Walking a two-helix minibinder across an anti-sigma factor antagonist

The surface covered here is mostly helical. Down its middle runs a strip of isoleucines, with a proline and an arginine to one side and serines near the other end. Beside the helices lie loops that offer a tyrosine and acidic side chains. A binder therefore meets greasy, positive and negative ground within one footprint. The target is an anti-sigma factor antagonist from Solirubrobacterales, a member of a family that binds anti-sigma factors. Both the structures and the verdicts on binding below were computed, and none was measured at the bench.

Target sequence: MSSLARIVVEQHGAFPVVAIEGEVDASNATEISRSIDAALSNHSIALVVDLTETGYLDSAGINLLFALGARLRDRQQRLLLVVDPASPVARIVAISGLAVAERTEETRAAALEQAHAGL

Starting minibinder, 83 residues: SPINLSPADFAVLRRLQQAHRNLDKAGREAHERLREIRRKGKRADEEDKRKEEEAFQKHARAWAEYLPIQTEYNRRLRRAAQQ

In silico complex, binder last:
Amino acid sequence: MSSLARIVVEQHGAFPVVAIEGEVDASNATEISRSIDAALSNHSIALVVDLTETGYLDSAGINLLFALGARLRDRQQRLLLVVDPASPVARIVAISGLAVAERTEETRAAALEQAHAGL
Amino acid sequence: SPINLSPADFAVLRRLQQAHRNLDKAGREAHERLREIRRKGKRADEEDKRKEEEAFQKHARAWAEYLPIQTEYNRRLRRAAQQ
């Protein structure tokens, strides 16, 4: 399936927001990871990843987010996730332990407020 | 320099690979059942809901099995990388 997923990048003040749209699995996880890394600013202390429009994450998608969080922490940056409770990925984010490992908020506005609170 | 894994480390890797396949299979089944529920909406009956819940619980158990093995393998990989 062409365009299983793509990222949409926005800058909100000092913080990039990356929205992942579509489905992430082993077939595209590496490319999605590279796209996120290419969108990172050298000057940001946090990244917001918005999963509101993410229709599916398998283990590759979840592990991509675990690895992203780890890379950011190594550079003293934070990962914040936006997970709408009604979304299809909310349950897998919960059962995988990702919501314990990374700061998770229900809305982009809440995630940005938390990113600013870390300033 | 290449990471030098022991036979015991490779045994953990093989367990991880099997757990990973089981996890992905369970995940695909759970995803399909959830999609069916959403497609049917109010037409979804109790059997549809039961199948979805069963698939979700199987997927959750697969994650519970996978995560400790991944943690152990990552610990071994980090140890090997320090040599």

In the starting model, two binder helices lay on this surface. From helix 1, His20, Leu23 and Asp24 met the target's Ser59, His31 reached Glu23 and Tyr56, and Leu34 and Arg38 lay against Pro88. From helix 2, Glu52 paired with the target's Arg91, while Phe56, His59, Ala60 and Trp63 covered the isoleucine strip. Each step below was judged against the current lead, which at first was this design.

The first step was Gly27Gln, on helix 1. Gly27 made only slight contact with the target's Tyr56. Predicted affinity fell, and the lead was kept. The variant's complex was not modelled with confidence, so its contacts cannot be read; perhaps the longer, polar side chain fitted poorly where glycine had left room.

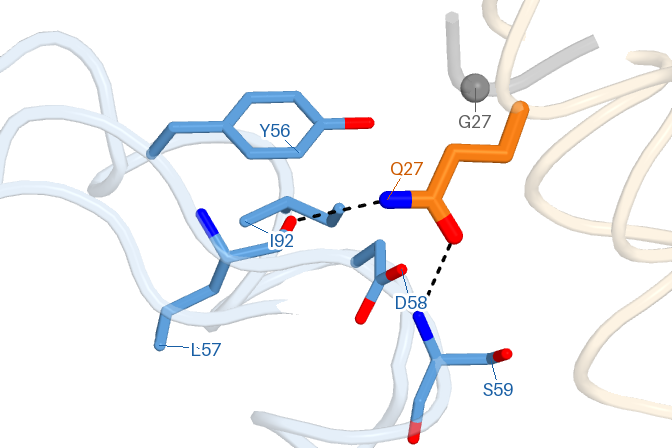
Gly27Gln, with the old side chain in gray, the new one in orange and target residues including Tyr56, Ser59 and Ile92 in blue. Throughout, dashed lines are the polar contacts of just the one model drawn; only those that persist from model to model count as bonds in the text.

Next came His31Val, also on helix 1. His31 hydrogen-bonded to the target's Glu23 and lay against Tyr56. The modelled interface deteriorated, so His31 stayed. The new contacts could not be placed reliably, but valine's side chain cannot hydrogen-bond, which may have cost the link to Glu23.

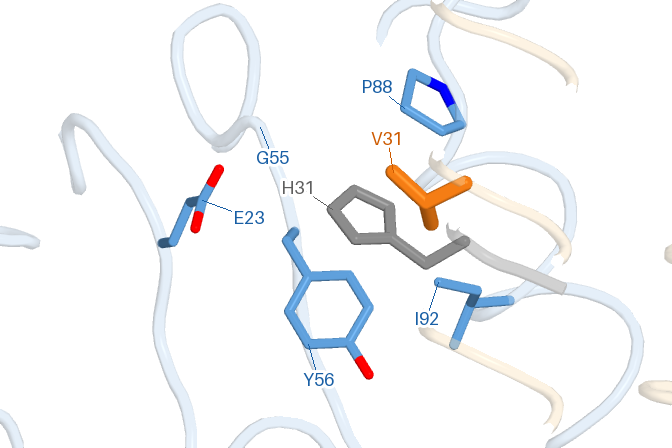
His31Val, drawn with the target's Glu23, Gly55, Tyr56, Pro88 and Ile92.

The third step moved to helix 2 with Trp63Tyr. Trp63 covered the target's Ser59, Ile62, Ile95 and Ser96. Predicted affinity fell and the lead stood. No trustworthy model showed what Tyr63 touched; a smaller aromatic ring with a polar hydroxyl probably covers less of this largely greasy patch.

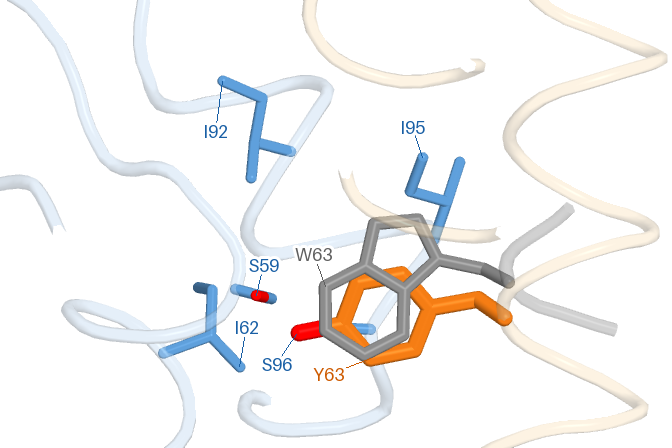
Trp63Tyr, drawn with the target's Ser59, Ile62, Ile92, Ile95 and Ser96.

Phe56His followed, on the same helix. Phe56 rested on the target's Arg91 and Ile95. The modelled interface deteriorated, and Phe56 was retained. The contacts of His56 remained uncertain, though histidine is more polar than phenylalanine and so likely a weaker partner for Ile95.

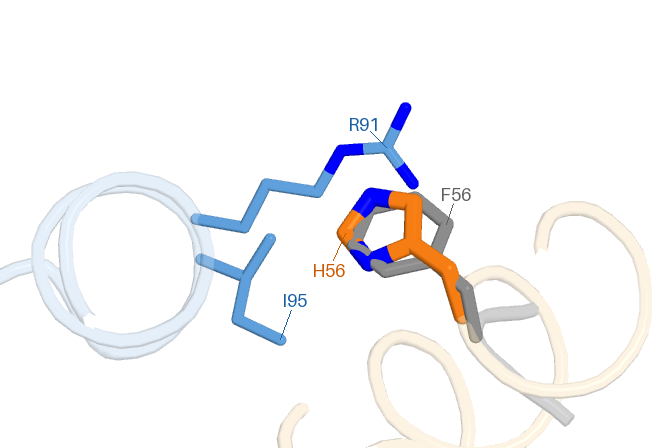
Phe56His, drawn with the target's Arg91 and Ile95.

The next step paired Glu52Ile with Phe56Tyr, both on helix 2. Glu52 formed a salt bridge with the target's Arg91, and Phe56 lay on Arg91 and Ile95. Predicted affinity fell, leaving the lead unchanged. The model was too unsure to show new contacts. Isoleucine cannot pair with Arg91's charge, but with both residues changed at once, the loss cannot be assigned to either.

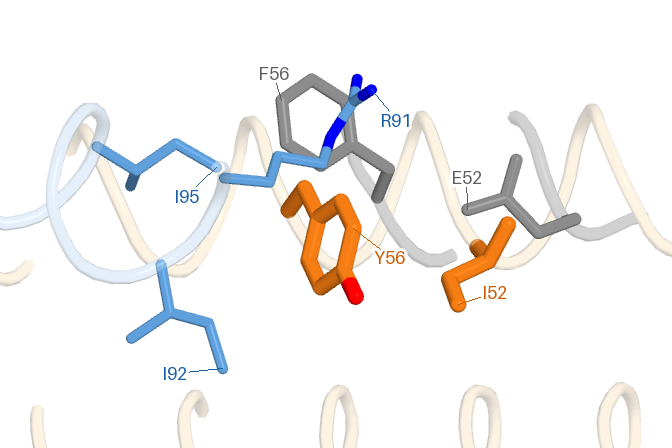
Glu52Ile and Phe56Tyr, drawn with the target's Arg91, Ile92 and Ile95.

Leu34Pro tested helix 1, where Leu34 sat against the target's Pro88. The pair scored as a poorer match: the modelled interface deteriorated, and Leu34 was kept. How Pro34 would sit is unclear. Proline tends to disrupt a helix, so the harm may have reached beyond this one contact.

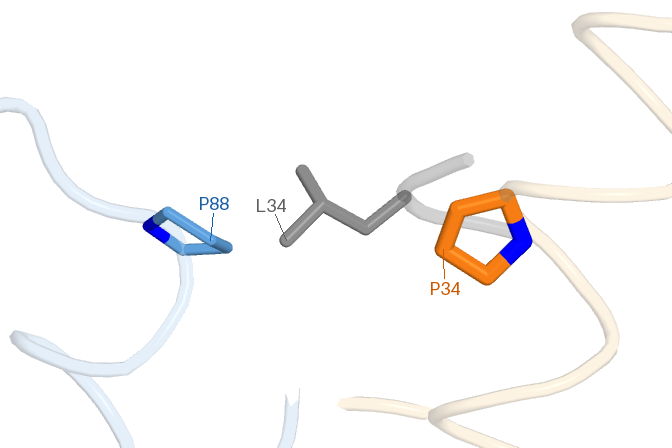
Leu34Pro, drawn with the target's Pro88.

His31Met returned to the residue that hydrogen-bonded to Glu23 and covered Tyr56. Predicted affinity fell, and histidine remained in the lead. The model gave no dependable contacts for Met31. Methionine is long enough to cover a tyrosine but cannot replace a side-chain hydrogen bond to Glu23, a plausible part of the cost.

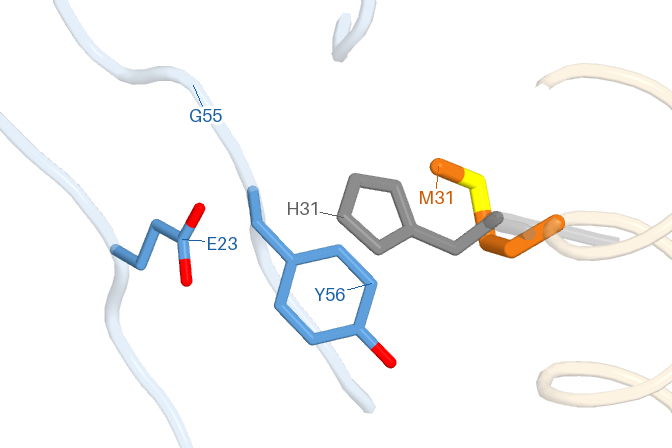
His31Met, drawn with the target's Glu23, Gly55 and Tyr56.

Phe56Gln then replaced the aromatic ring over Arg91 and Ile95. The modelled interface deteriorated and the lead held. Any new contacts were beyond what the model could settle; glutamine is polar and lacks a ring, which probably suits Ile95 less well.

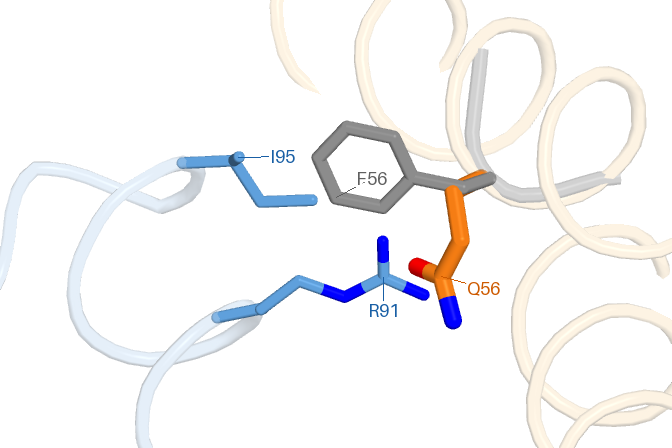
Phe56Gln, with the variant laid onto the earlier design's pose beside the target's Arg91 and Ile95.

The following step combined Arg38Phe on helix 1 with Ala60Trp on helix 2. Arg38's side chain hydrogen-bonded to the backbone of the target's Ala86 and lay on Pro88, while Ala60 touched Ile95. Predicted affinity fell, so neither mutation was carried forward. The resulting contacts were not resolved. Phenylalanine gives up a charge and tryptophan adds much bulk, but the two effects cannot be separated.

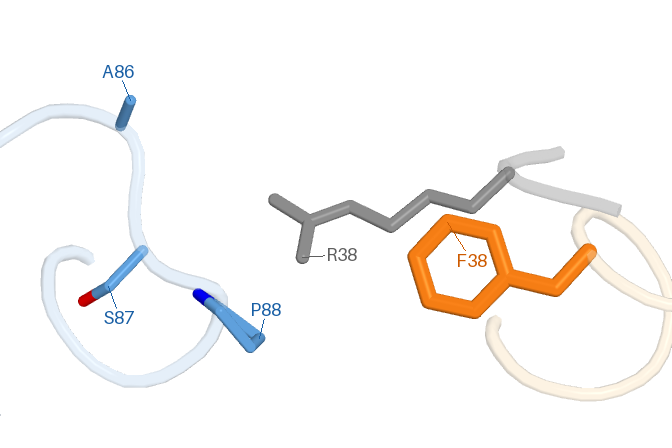
Arg38Phe, drawn with the target's Ala86, Ser87 and Pro88.

Leu34Glu and Glu52His also came as a pair. Leu34 sat on Pro88, and Glu52 held its salt bridge with Arg91. The modelled interface deteriorated, and both original residues stayed. The model left the new contacts open. One mutation put a charge by a proline and the other removed a negative charge near an arginine; either or both could be responsible.

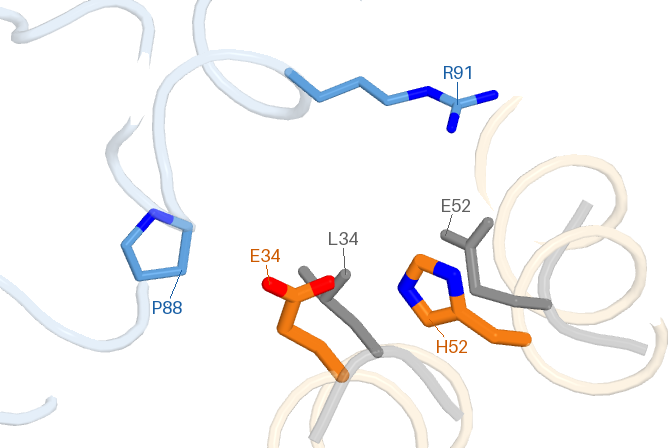
Leu34Glu and Glu52His, drawn with the target's Pro88 and Arg91.

His31Asn tried a smaller polar side chain against Glu23 and Tyr56. Predicted affinity fell, and His31 was kept again. No firm contacts emerged for Asn31. Asparagine can still hydrogen-bond, but it is smaller and has no ring, so it may cover Tyr56 less well.

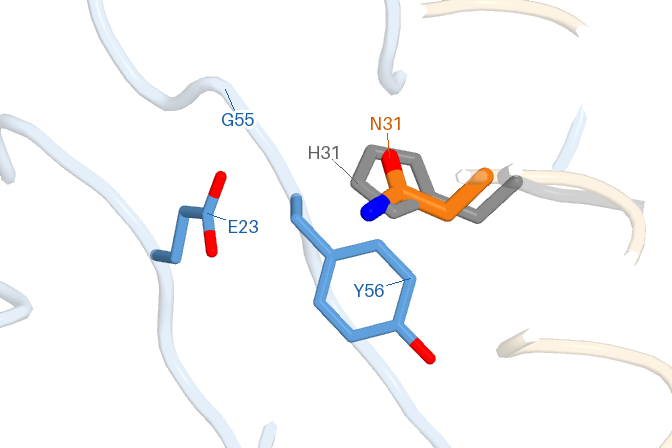
His31Asn, drawn with the target's Glu23, Gly55 and Tyr56.

Glu52Leu changed the salt-bridging residue on helix 2 by itself. The modelled interface deteriorated, and Glu52 remained. Although the model could not fix Leu52's surroundings, leucine has no charge to offer Arg91, which is the simplest explanation.

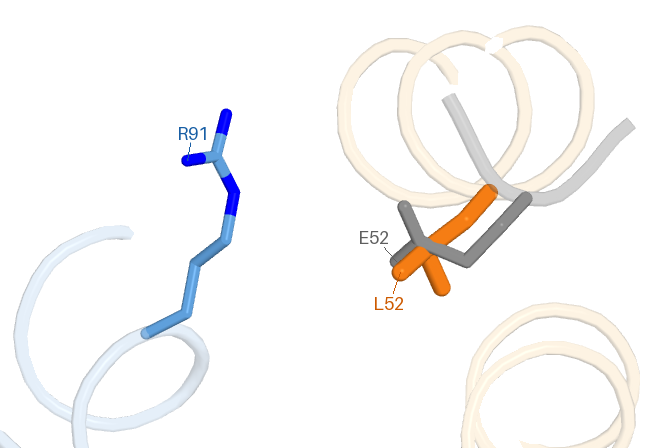
Glu52Leu, drawn with the target's Arg91.

Ala30Tyr came next, on helix 1, where Ala30 had no lasting contact with the target. Predicted affinity rose greatly, and this variant became the current lead. Tyr30 lay against the target's Tyr56 and Ile92. Elsewhere, Gly27's backbone now hydrogen-bonded to Tyr56, and Arg38 gained a salt bridge with Glu23 and a side-chain hydrogen bond to the backbone of Gly55. Arg38's bond to Ala86 and Tyr66's to Asn63 disappeared, as did the close approach of Asp24 to the like-charged Asp58. A large aromatic side chain probably filled space that alanine had left empty.

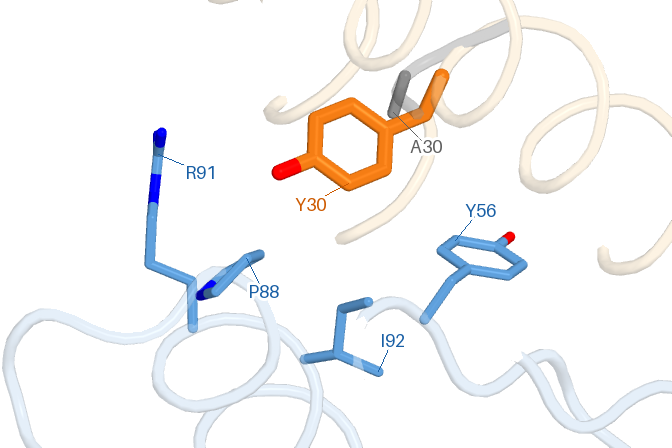
Ala30Tyr, drawn with the target's Tyr56, Pro88, Arg91 and Ile92.

With Tyr30 in place, His31Glu was tried. His31 now touched Glu23 as well as Tyr56, and kept its hydrogen bond to Glu23. The modelled interface deteriorated badly, so the lead was unchanged. Glu31's contacts could not be determined, but a negative side chain facing the target's Glu23 would be expected to meet repulsion.

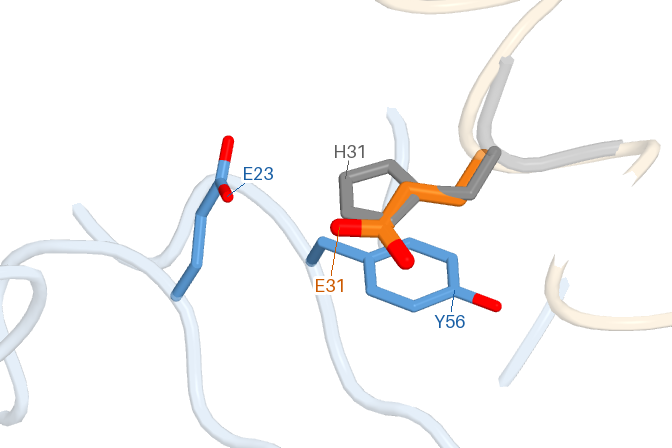
His31Glu, drawn with the target's Glu23 and Tyr56.

Leu34Tyr placed an aromatic residue where Leu34 met Pro88. Predicted affinity fell steeply, and leucine stayed. This time the model was clear: Tyr34 still lay on Pro88, but Gly27's hydrogen bond to Tyr56, Tyr30's contact with Tyr56 and Arg38's salt bridge with Glu23 were all lost. His59 gained contact with Ile92, and Asp24 again came near Asp58. The larger side chain may have displaced its neighbours.

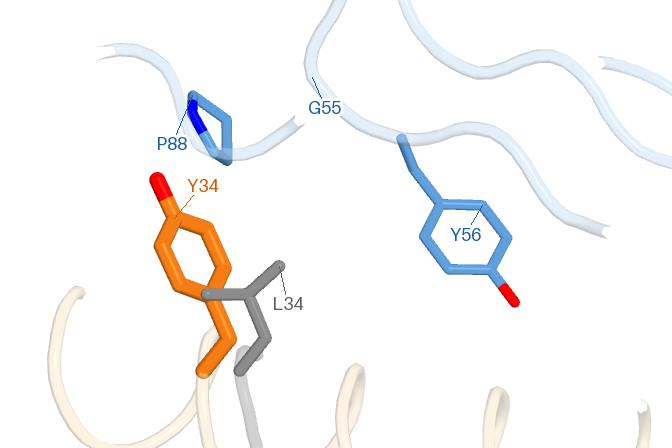
Leu34Tyr, drawn with the target's Gly55, Tyr56 and Pro88.

Glu53Trp changed a helix 2 residue that, in the current lead, formed a salt bridge with Arg91. The modelled interface deteriorated severely, and Glu53 was kept. The model offered no secure view of Trp53; tryptophan cannot supply the negative charge that suits Arg91.

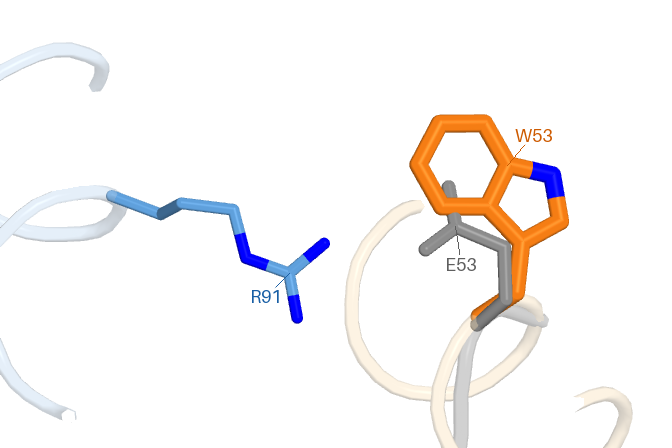
Glu53Trp, drawn with the target's Arg91.

His31Leu again replaced the residue bonded to Glu23 and resting on Glu23 and Tyr56. Predicted affinity was essentially unchanged, so the lead stayed as it was. Leu31 kept to Tyr56 but lost Glu23, and Tyr30 let go of Tyr56. Leucine's greasy contact with Tyr56 may roughly have offset the missing polar link.

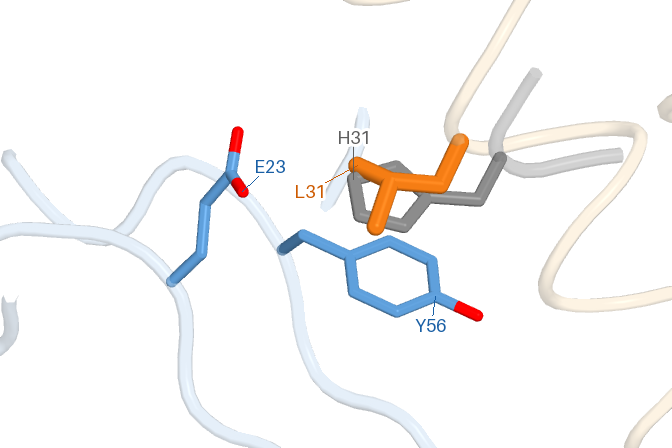
His31Leu, drawn with the target's Glu23 and Tyr56.

His31Arg put a long, positive side chain in the same place, in exchange for histidine's contacts with Glu23 and Tyr56. The modelled interface improved, and Arg31 entered the current lead. It formed salt bridges with Glu23 and Asp25 while still lying on Tyr56. His59 gained contact with Ile95, though Tyr30 lost Tyr56. Opposite charges are the likely reason for the gain.

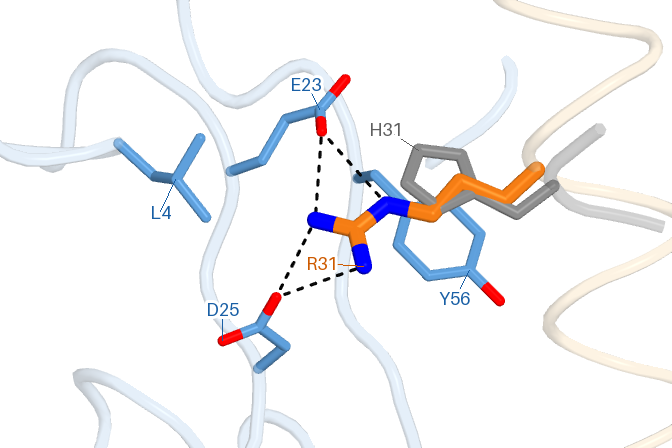
His31Arg, drawn with the target's Leu4, Glu23, Asp25 and Tyr56.

The next step joined Ile37Met on helix 1 with His59Leu on helix 2. Ile37 had no lasting contact with the target, and His59 lay on Ile95. Predicted affinity rose, and both mutations were carried forward. Met37 still made no steady contact, while Leu59 stayed on Ile95. Tyr30 regained Tyr56 and Arg31 also touched Glu23, but Glu52 lost its salt bridge with Arg91. Leucine suits isoleucine better than histidine does, yet the pair was never split, so the credit remains shared.

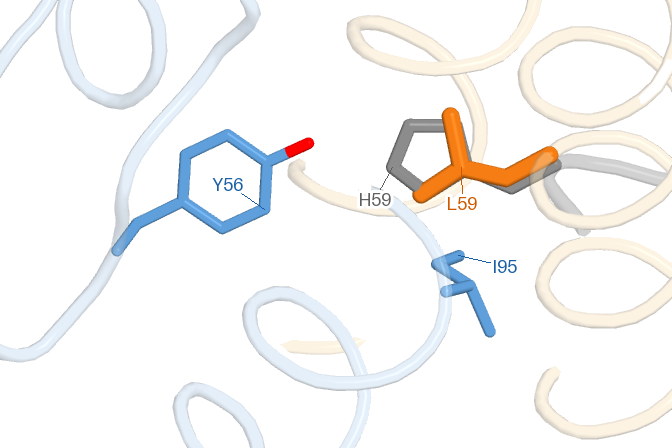
His59Leu, from the step that also carried Ile37Met, drawn with the target's Tyr56 and Ile95.

That last lead is the best design overall, predicted to bind far better than the start. It carries Ala30Tyr, His31Arg, Ile37Met and His59Leu.

Best design: SPINLSPADFAVLRRLQQAHRNLDKAGREYRERLREMRRKGKRADEEDKRKEEEAFQKLARAWAEYLPIQTEYNRRLRRAAQQ

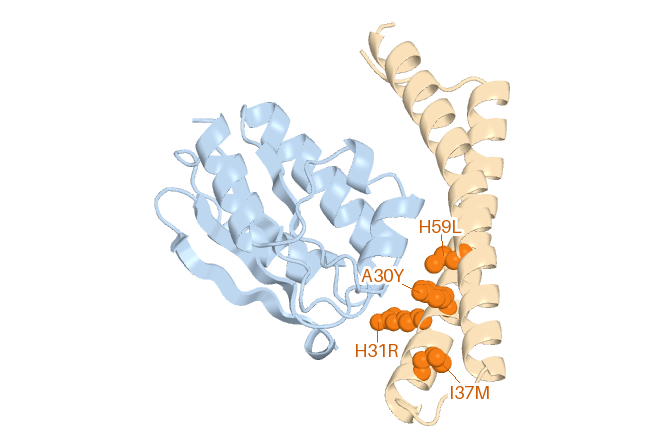
The whole final complex, with the target in pale blue, the binder in pale orange and the side chains that differ from the start as orange spheres.

What the predictions favor on this target is a greasy centre with matched charges around it. On helix 2, Trp63 and Phe56 cover the isoleucine strip. Tyrosine at 63 and histidine or glutamine at 56 were each predicted to be worse, so broad, nonpolar aromatic side chains look best there. Leucine at 59 fits the same pattern, though its benefit was never separated from Ile37Met.

On helix 1, position 30 favors a large aromatic that can reach Tyr56 and Ile92; only tyrosine was tried. Position 34 favors leucine, against Tyr56 and Pro88, over proline or the bulkier tyrosine. Position 27 favors glycine over glutamine, and in the final model its backbone hydrogen-bonds to Tyr56.

Charge should answer charge. Facing the target's Glu23 and Asp25, position 31 favors arginine; leucine merely matched histidine, and glutamate was far worse. Valine, methionine and asparagine also lost there, but only before Tyr30 was present. Arg35 and Arg38 pair with Glu23 in the final model, although Arg38 was tested only alongside another mutation. Facing the target's Arg91, acidic residues are favored: leucine at 52 and tryptophan at 53 both lost. Glu53 holds that salt bridge in the final model, so Glu52 may matter less than it did at the start. The things to avoid are negative charge near Glu23, loss of negative charge near Arg91, and polar or undersized side chains over the isoleucines.